# Mutations in a minibinder designed against a Serratia marcescens condensation domain-containing protein

The target is a condensation domain-containing protein from Serratia marcescens.

Target sequence: MLAEIWRELLNVEQVGRHDNFFELGGHSLRAVRLTNRLQQMEWQLPLQTLFANPTLYVVAQQLQRTSEALPPIEALPRDAALPLSFAQQRLWFLTQLEGMSETYHIPLALSLRGELDLPAWRQSLDALYARHEALRSRFITVEGQPQTHILPADALPLTVHDLRGQQDAQSRARQLAQHLAEAPFELSSGPLVRAALLRLADEEHLFLLTCHHIVSDGWSTGILLRELGVLYDAFRRGE

Starting minibinder sequence: GEEEIVEFNLKILKDAVESGEESGEELFEMRSLLLNLVKDDPEMYKELKEKMDEYMRENVSDLSEIGGIFIFLV

Predicted complex (target, then binder):
Amino acid sequence: MLAEIWRELLNVEQVGRHDNFFELGGHSLRAVRLTNRLQQMEWQLPLQTLFANPTLYVVAQQLQRTSEALPPIEALPRDAALPLSFAQQRLWFLTQLEGMSETYHIPLALSLRGELDLPAWRQSLDALYARHEALRSRFITVEGQPQTHILPADALPLTVHDLRGQQDAQSRARQLAQHLAEAPFELSSGPLVRAALLRLADEEHLFLLTCHHIVSDGWSTGILLRELGVLYDAFRRGE
Amino acid sequence: GEEEIVEFNLKILKDAVESGEESGEELFEMRSLLLNLVKDDPEMYKELKEKMDEYMRENVSDLSEIGGIFIFLV
Repeated sequence: MLAEIWRELLNVEQVGRHDNFFELGGHSLRAVRLTNRLQQMEWQLPLQTLFANPTLYVVAQQLQRTSEALPPIEALPRDAALPLSFAQQRLWFLTQLEGMSETYHIPLALSLRGELDLPAWRQSLDALYARHEALRSRFITVEGQPQTHILPADALPLTVHDLRGQQDAQSRARQLAQHLAEAPFELSSGPLVRAALLRLADEEHLFLLTCHHIVSDGWSTGILLRELGVLYDAFRRGE
Repeated sequence: GEEEIVEFNLKILKDAVESGEESGEELFEMRSLLLNLVKDDPEMYKELKEKMDEYMRENVSDLSEIGGIFIFLV
């Protein structure tokens, strides 16, 4: 099991029990990917432990089974309510506590310099939103238990603000960014993602996007940015 | 302790940024994965997120160029 994961993550054909993760081409990102994948498989490996003792044999000895108990996972039709994973149930519960929602908000702020094709940018966001069902999740409560429902593939929530020429544009942009990052999400209704586009000058925009961690796994943020770029380039060329 | 875990995970991100070997996309992936490792502890999650975001804003500038648009982290 561990050797197979190492072969996959490191893209090598053979892994011996005395091989060192970092000598086989592992680096920090691959180390963090390994630890996350083990956690998804209900194994705990502290990141510090991997860096301190990175041989397959020693790492295998230090793996610990997580002792979490999960409710039975039922197979449900796609158009019906879906169960939450244990990790999602914990985030759902934590989000219910005393306005803890903003703790798990993942904000992103990007400066876009150049002549932006706004229709292509909007089309790209909508296509990405349609493609990724996780971003369209909401979590309704039935008999005290949360269930996942998928919203229709409508437009990704985007507000557009033209701040050009305003004396307080920077202060207003800061207020909008803070609001987008901190405003609560309603997990039961969704959407659990939102965006804003602020025009600061003819060729300067600030793109803001916030999602809740419960709908974004640790890999999706980077992948979402890559896909947005590919989609934008395609749509602005008419493809 | 919890502080030790936060500082170690932050150091991993800092080292990746300083190395210059990771793309902007890969740095965001690392950020997300590091947060995922501590998500069960809200105080640790918040502290790590704030420290990583502050560090990236100050030390990561150019992310990419697509379709004549230059993209920067803010």

All structures and mutational effects described here are computed, and none has been confirmed by experiment.

## Pro42Trp + Ile71Gly

The starting design serves as the parent sequence. Its Pro42, in helix 3, rests on target Met100 and Tyr104, and its Ile71, in strand 2, on target Leu110 and Leu112. Carrying Pro42Trp + Ile71Gly, the modelled complex appears about as stable as the parent complex, and the mutant is not retained. Trp42 spreads over target Thr103, Tyr104, Ile106 and His213, whereas Gly71 only grazes the target. A gain at one site may offset a loss at the other.

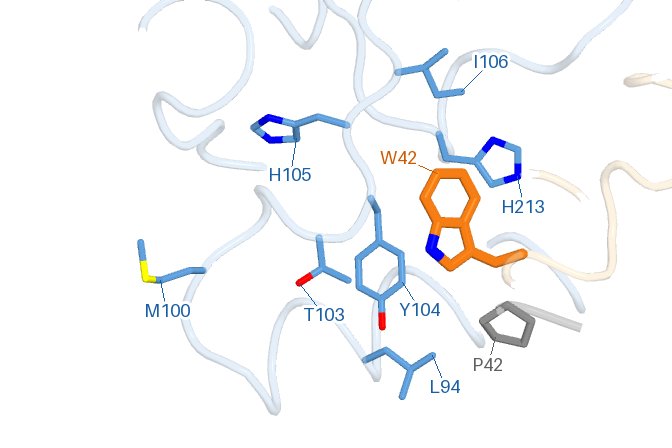
Pro42Trp near target Met100, Tyr104 and His213, with the old side chain in gray, the new one in orange and target residues in blue. The close-ups each come from a single predicted structure, whose polar contacts are dashed; some don't hold up in repeat predictions, and the text doesn't count them.

## Lys49Tyr + Ile71Leu

Binder Lys49, in helix 3, hydrogen-bonds to the backbone of target Thr103 and His105, while Ile71 lies against target Leu110 and Leu112. The Lys49Tyr + Ile71Leu substitutions reduce predicted affinity, so the parent sequence stands. Tyr49 touches target Thr103 without those hydrogen bonds, and Leu71 shifts to target Ser111 and Arg113. Either change could be responsible.

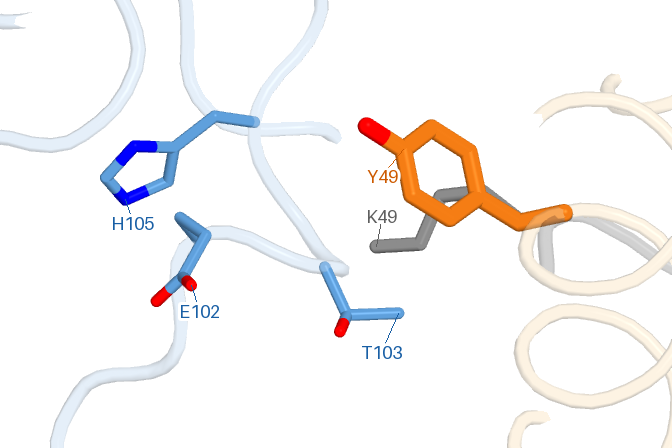
Lys49Tyr beside target Glu102, Thr103 and His105, with the parent superposed on the mutant pose.

## Phe8Asn

Binder Phe8, in helix 1, sits against target Leu47, Gln48 and Phe51. With Phe8Asn in place, the binder is predicted to bind far more loosely, and the mutation is discarded. No reliable binding pose emerges. A small polar amide probably cannot replace an aromatic ring on this largely hydrophobic patch.

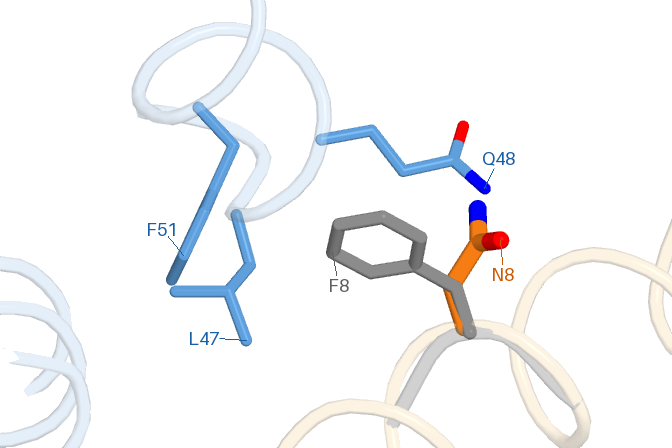
Phe8Asn beside target Leu47, Gln48 and Phe51, superposed on the parent pose.

## Glu4Ser + Glu29Trp

Binder Glu4, in helix 1, brushes target Gln48. Glu29, in helix 2, contacts target Leu29 and forms a salt bridge with target Arg33. In simulations, the Glu4Ser + Glu29Trp mutant is predicted to bind far less favorably than the parent sequence, which is kept. Neither new residue holds a steady contact, the binder shifts, and its Phe8 leaves the patch around target Phe51. The bulk of tryptophan may disturb the fit, although the mutations are not separated.

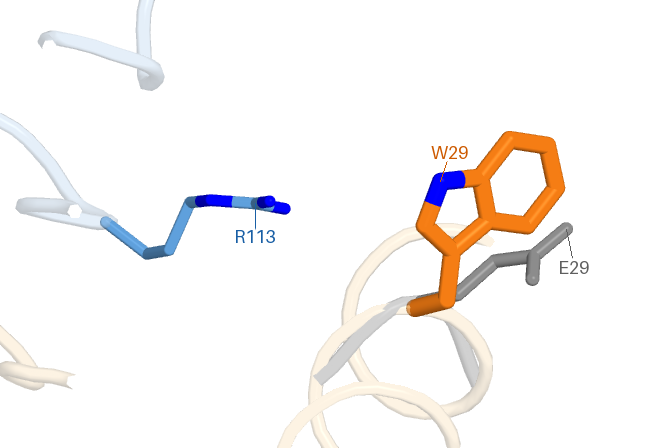
Glu29Trp and target Arg113, with the parent superposed on the mutant pose.

## Gly1Ser + Leu73Ala

Gly1, at the binder's N-terminus, has no steady target contact, and Leu73, in strand 2, lightly touches target Leu108, Ala109 and Leu110. Carrying Gly1Ser + Leu73Ala, the modelled complex appears less stable, and the parent sequence is unchanged. Ser1 remains free, and Ala73 grazes only target Ala109. Leucine may provide peripheral packing or support the binder's fold, but such slight contacts leave the cause uncertain.

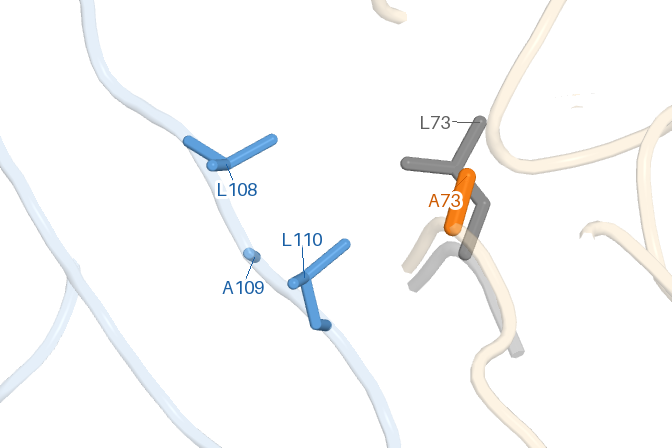
Leu73Ala beside target Leu108, Ala109 and Leu110.

## Tyr45Arg + Ile71Val

Binder Tyr45, in helix 3, lies against target Thr103, Tyr104 and His213 and hydrogen-bonds to the histidine. Ile71 contacts target Leu110 and Leu112. The Tyr45Arg + Ile71Val substitutions sharply reduce predicted affinity and are not adopted. The mutant has no dependable pose. Because even glycine was tolerated at position 71 alongside Trp42, the exchange of an aromatic ring for a flexible cation at position 45 is the likelier cause.

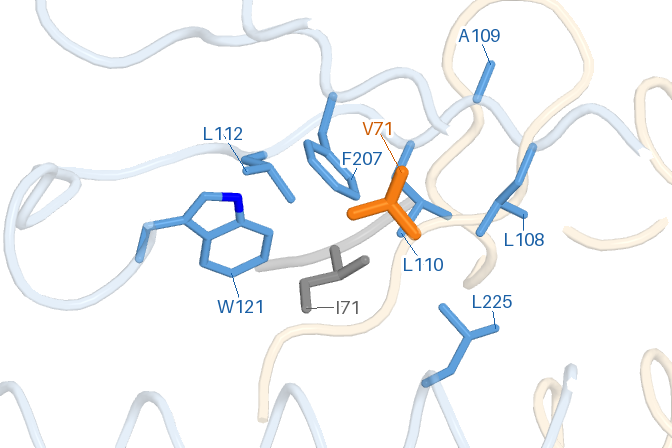
Ile71Val near target Leu110, Leu112, Trp121 and Leu225, superposed on the parent pose.

## Leu63Lys

Binder Leu63, in strand 1, makes marginal contact with target Leu110. Once Leu63Lys is introduced, the binder is expected to bind more loosely, so leucine stays. Lys63 finds no steady partner, and binder Glu25 loses its packing against target Arg226. A charged side chain may be poorly suited to the edge of this nonpolar surface.

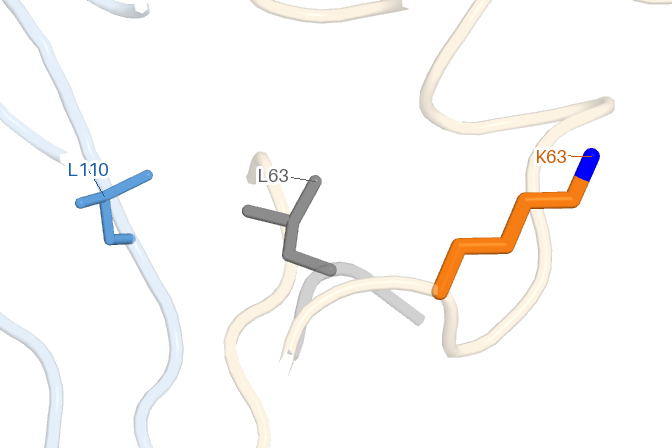
Leu63Lys beside target Leu110.

## Arg31Glu

Binder Arg31, in helix 2, only skims target Ile106 and Pro107. In simulations, the Arg31Glu mutant is predicted to bind more favorably, and it becomes the parent sequence. Glu31 itself makes no steady target contact. Elsewhere, binder Glu29 gains a salt bridge with target Arg226 and binder Asn36 a backbone hydrogen bond to target Gln39, while some other contacts lapse. The benefit seems indirect, and the contacts do not clearly explain it.

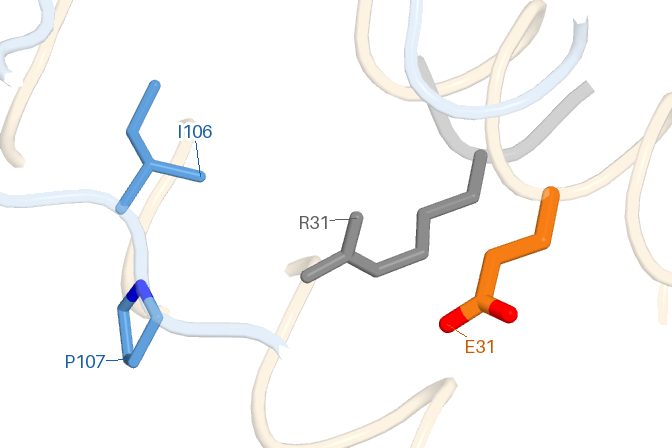
Arg31Glu near target Ile106 and Pro107.

## Pro42Ile + Phe70Lys

Binder Pro42 now contacts target Leu91, Tyr104 and His213, and Phe70, in strand 2, pairs backbone to backbone with target Arg113. Carrying Pro42Ile + Phe70Lys, the modelled complex appears more stable, and both mutations enter the parent sequence. Ile42 packs against target Tyr104 and His213, and Lys70 preserves the strand pairing. Isoleucine may suit those rings, and lysine may suit a position that binds through its main chain, but their contributions cannot be separated.

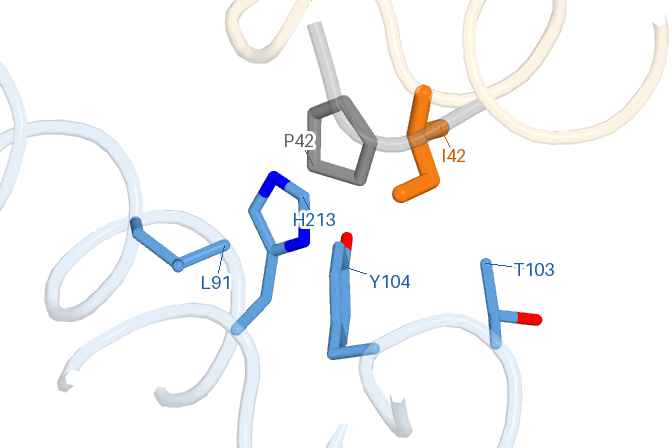
Pro42Ile among target Leu91, Thr103, Tyr104 and His213.

## Glu25Leu + Glu31Arg

Binder Glu25, in helix 2, contacts target Leu225 and Arg226 and hydrogen-bonds to the latter's backbone. Glu31 has no steady partner, and its mutation restores the original arginine. The Glu25Leu + Glu31Arg substitutions enhance predicted affinity and are carried forward. Leu25 keeps both neighbors without the hydrogen bond, while Arg31 brushes target Leu108 and Thr221. Leucine plausibly matches target Leu225 and the aliphatic stem of Arg226 better than a carboxylate does. Since Arg31 was previously less favorable than Glu31, Leu25 is the more likely source of the gain, though it is not tested alone.

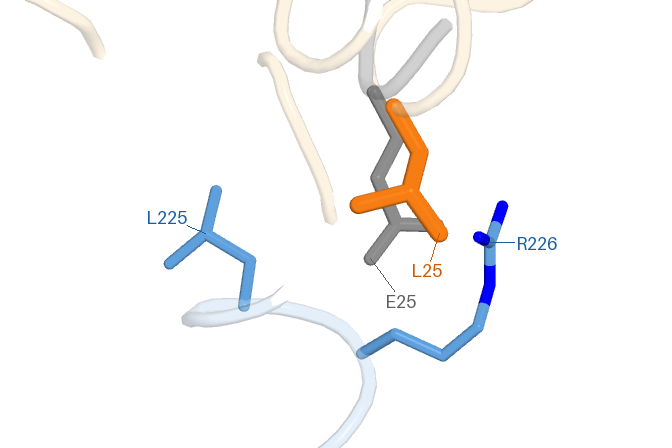
Glu25Leu beside target Leu225 and Arg226.

## Glu22Tyr

Glu22, in a binder loop, lightly touches target His27 and Leu29. With Glu22Tyr in place, the binder is predicted to bind much as before, and the parent sequence is kept. Tyr22 packs against both residues and hydrogen-bonds to target His27 and the backbone of target Ser28. These added contacts bring no evident gain, perhaps because they merely replace interactions with water.

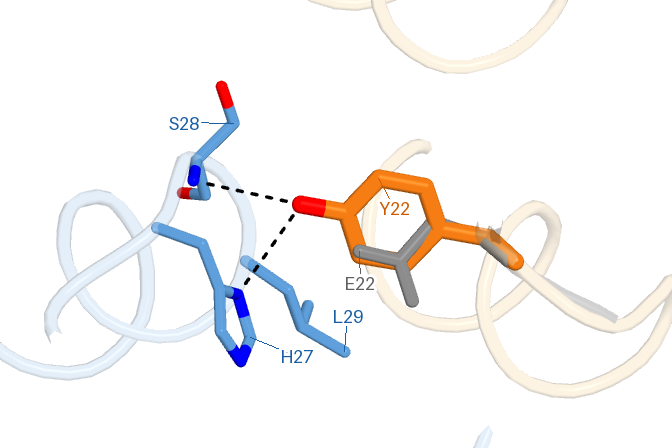
Glu22Tyr beside target His27, Ser28 and Leu29.

## Asp40Gly

Asp40, in the loop after binder helix 2, now only grazes target Ala87 and Arg90. In simulations, the Asp40Gly mutant is predicted to bind about as favorably as the parent sequence, and it is not retained. Gly40 has no steady target contact. The aspartate, although salt-bridged to target Arg90 in the starting design, apparently contributes little here.

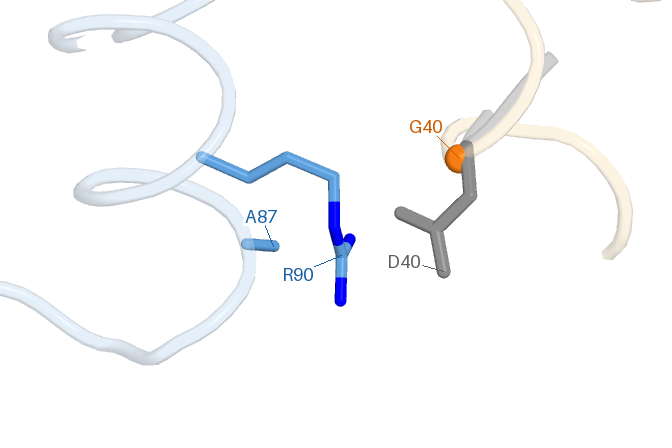
Asp40Gly near target Ala87 and Arg90.

## Phe28Tyr + Lys70Tyr

Binder Phe28, in helix 2, rests on target Leu108 and Leu225, and Lys70 pairs with the backbone of target Arg113. Carrying Phe28Tyr + Lys70Tyr, the modelled complex appears less stable, so the parent sequence stands. Tyr28 leaves target Leu108 and contacts Gly222 and Leu225, while Tyr70 keeps the pairing. A hydroxyl may be unwelcome between the leucines, although the return of an aromatic residue to position 70 could also matter.

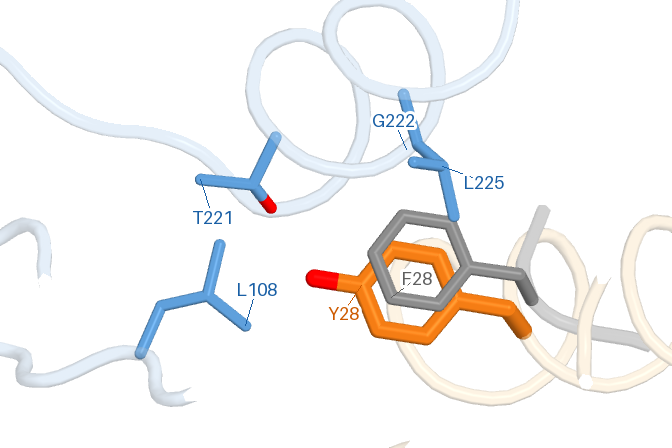
Phe28Tyr among target Leu108, Thr221, Gly222 and Leu225.

## Glu29Thr + Lys70Asp

Binder Glu29 contacts target Leu29 and is salt-bridged to target Arg33, while Lys70 bonds to target Arg113 through the main chain. The Glu29Thr + Lys70Asp substitutions are essentially neutral for predicted affinity and are not adopted. Thr29 hydrogen-bonds to the backbone of target Gly222, and Asp70 maintains the strand pairing. Unless the effects cancel, neither the salt bridge nor a positive charge at position 70 seems essential.

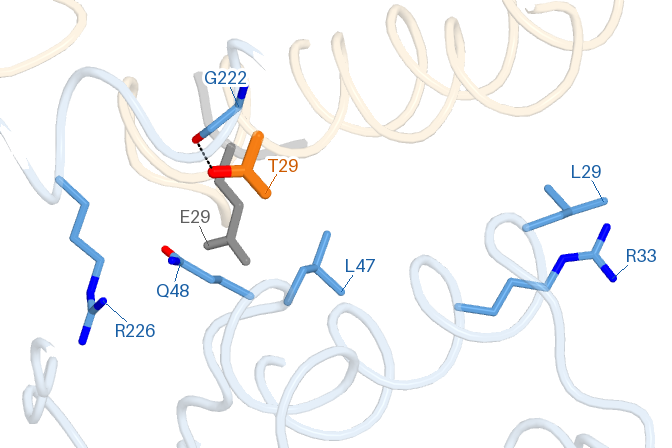
Glu29Thr with target Leu29, Arg33, Gly222 and Arg226.

## Asp40Phe

Binder Asp40 sits in its loop, just within reach of target Ala87 and Arg90. Once Asp40Phe is introduced, the binder is expected to bind far more loosely, and the mutation is discarded. No well-defined pose is obtained. Because glycine is tolerated, the problem is probably the size or hydrophobicity of the ring rather than the loss of charge.

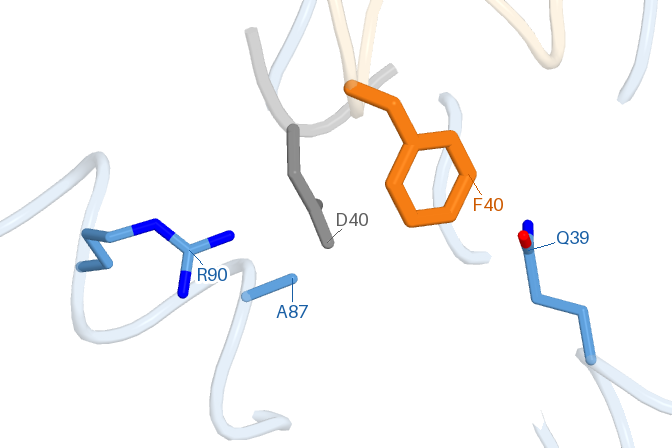
Asp40Phe near target Gln39, Ala87 and Arg90, superposed on the parent pose.

## Ile66Val

Binder Ile66, in strand 1, lies against target Leu228, Gly229 and Tyr232. In simulations, the Ile66Val mutant is predicted to bind about as favorably as the parent sequence, which is kept. Val66 still contacts target Gly229 and Tyr232, and trades Leu228 for Asp233. Either branched, nonpolar side chain appears sufficient on this face of the target helix.

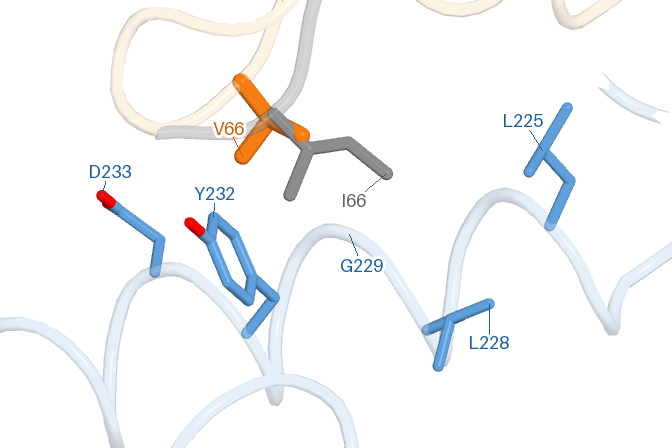
Ile66Val beside target Leu228, Gly229, Tyr232 and Asp233.

## Gly1Ser + Lys49Ile

Binder Gly1 has no steady partner, while Lys49 now lies along target Ile106 and Pro107 and hydrogen-bonds to the proline's backbone. Carrying Gly1Ser + Lys49Ile, the modelled complex appears about as stable as the parent complex, and neither mutation is retained. Ser1 stays free, and Ile49 only skims target Ile106. The lysine's hydrogen bond therefore seems dispensable in this background. The result also suggests that Leu73Ala caused the earlier loss seen alongside Gly1Ser.

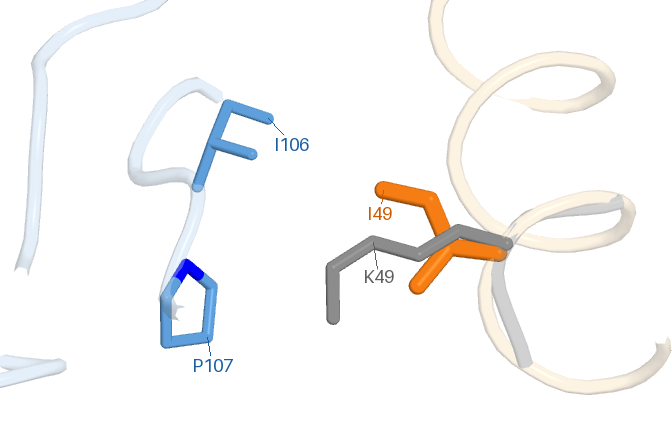
Lys49Ile beside target Ile106 and Pro107.

## Asn36Ile + Ile71Met

Binder Asn36, in helix 2, hydrogen-bonds to target Asn36 and makes a backbone hydrogen bond with target Gln39. Ile71 contacts target Leu110, Leu112 and Leu225. The Asn36Ile + Ile71Met substitutions reduce predicted affinity, and the parent sequence is unchanged. Ile36 keeps only the backbone bond, and Met71 exchanges target Leu110 for Trp121. Loss of the amide's hydrogen bond is a plausible cause, but a poorer methionine fit cannot be excluded.

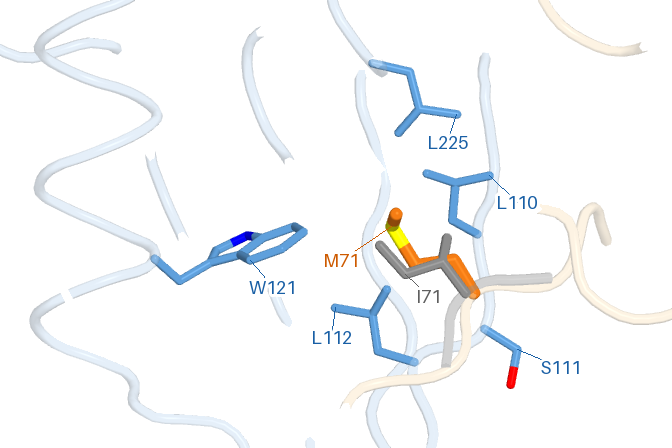
Ile71Met among target Leu110, Leu112, Trp121 and Leu225.

## Final design

The best design carries Glu25Leu + Pro42Ile + Phe70Lys, with position 31 restored to arginine. It is predicted to bind far more favorably than the starting design, with a confidently modelled interface.

Final sequence: GEEEIVEFNLKILKDAVESGEESGLELFEMRSLLLNLVKDDIEMYKELKEKMDEYMRENVSDLSEIGGIKIFLV

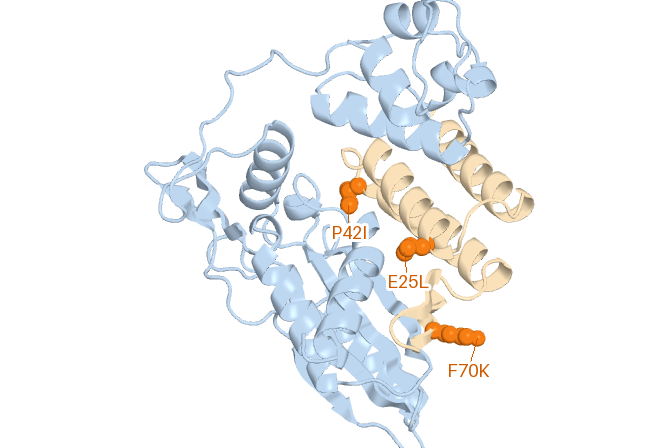
The final complex, with the target in pale blue, the binder in pale orange and side chains that differ from the start as orange spheres.

## What the predictions favor against this target

The predictions favor hydrophobic side chains on several target patches. Binder Phe8 and Ile12 cover the surface around target Phe51, where a small polar residue at position 8 is especially costly. Binder Leu25, Phe28 and Leu63 gather around target Leu225, and isoleucine or valine at position 66 meets target Tyr232. Binder Ile42 and Tyr45 flank target His213, although the evidence at positions 25, 28, 42 and 45 comes from paired mutations.

Binder helix 2 also lays Met30, Leu33, Leu34 and Leu37 along the target helix spanning Ser28 to Asn36, and a polar residue appears useful at binder position 36. The binder's C-terminal segment pairs with the backbone of target Ala109, Ser111 and Arg113, with Ile69, Ile71 and Val74 adding nonpolar packing. No mutant that replaces Ile71 improves on its parent, and position 70 accepts either charge.

The models disfavor phenylalanine at position 40 and lysine at 63 and, less certainly, tryptophan at 29, arginine at 45, tyrosine at 28 or 49 and alanine at 73. Adding contacts at position 22, or giving up those at 40 and 49, need not change predicted affinity.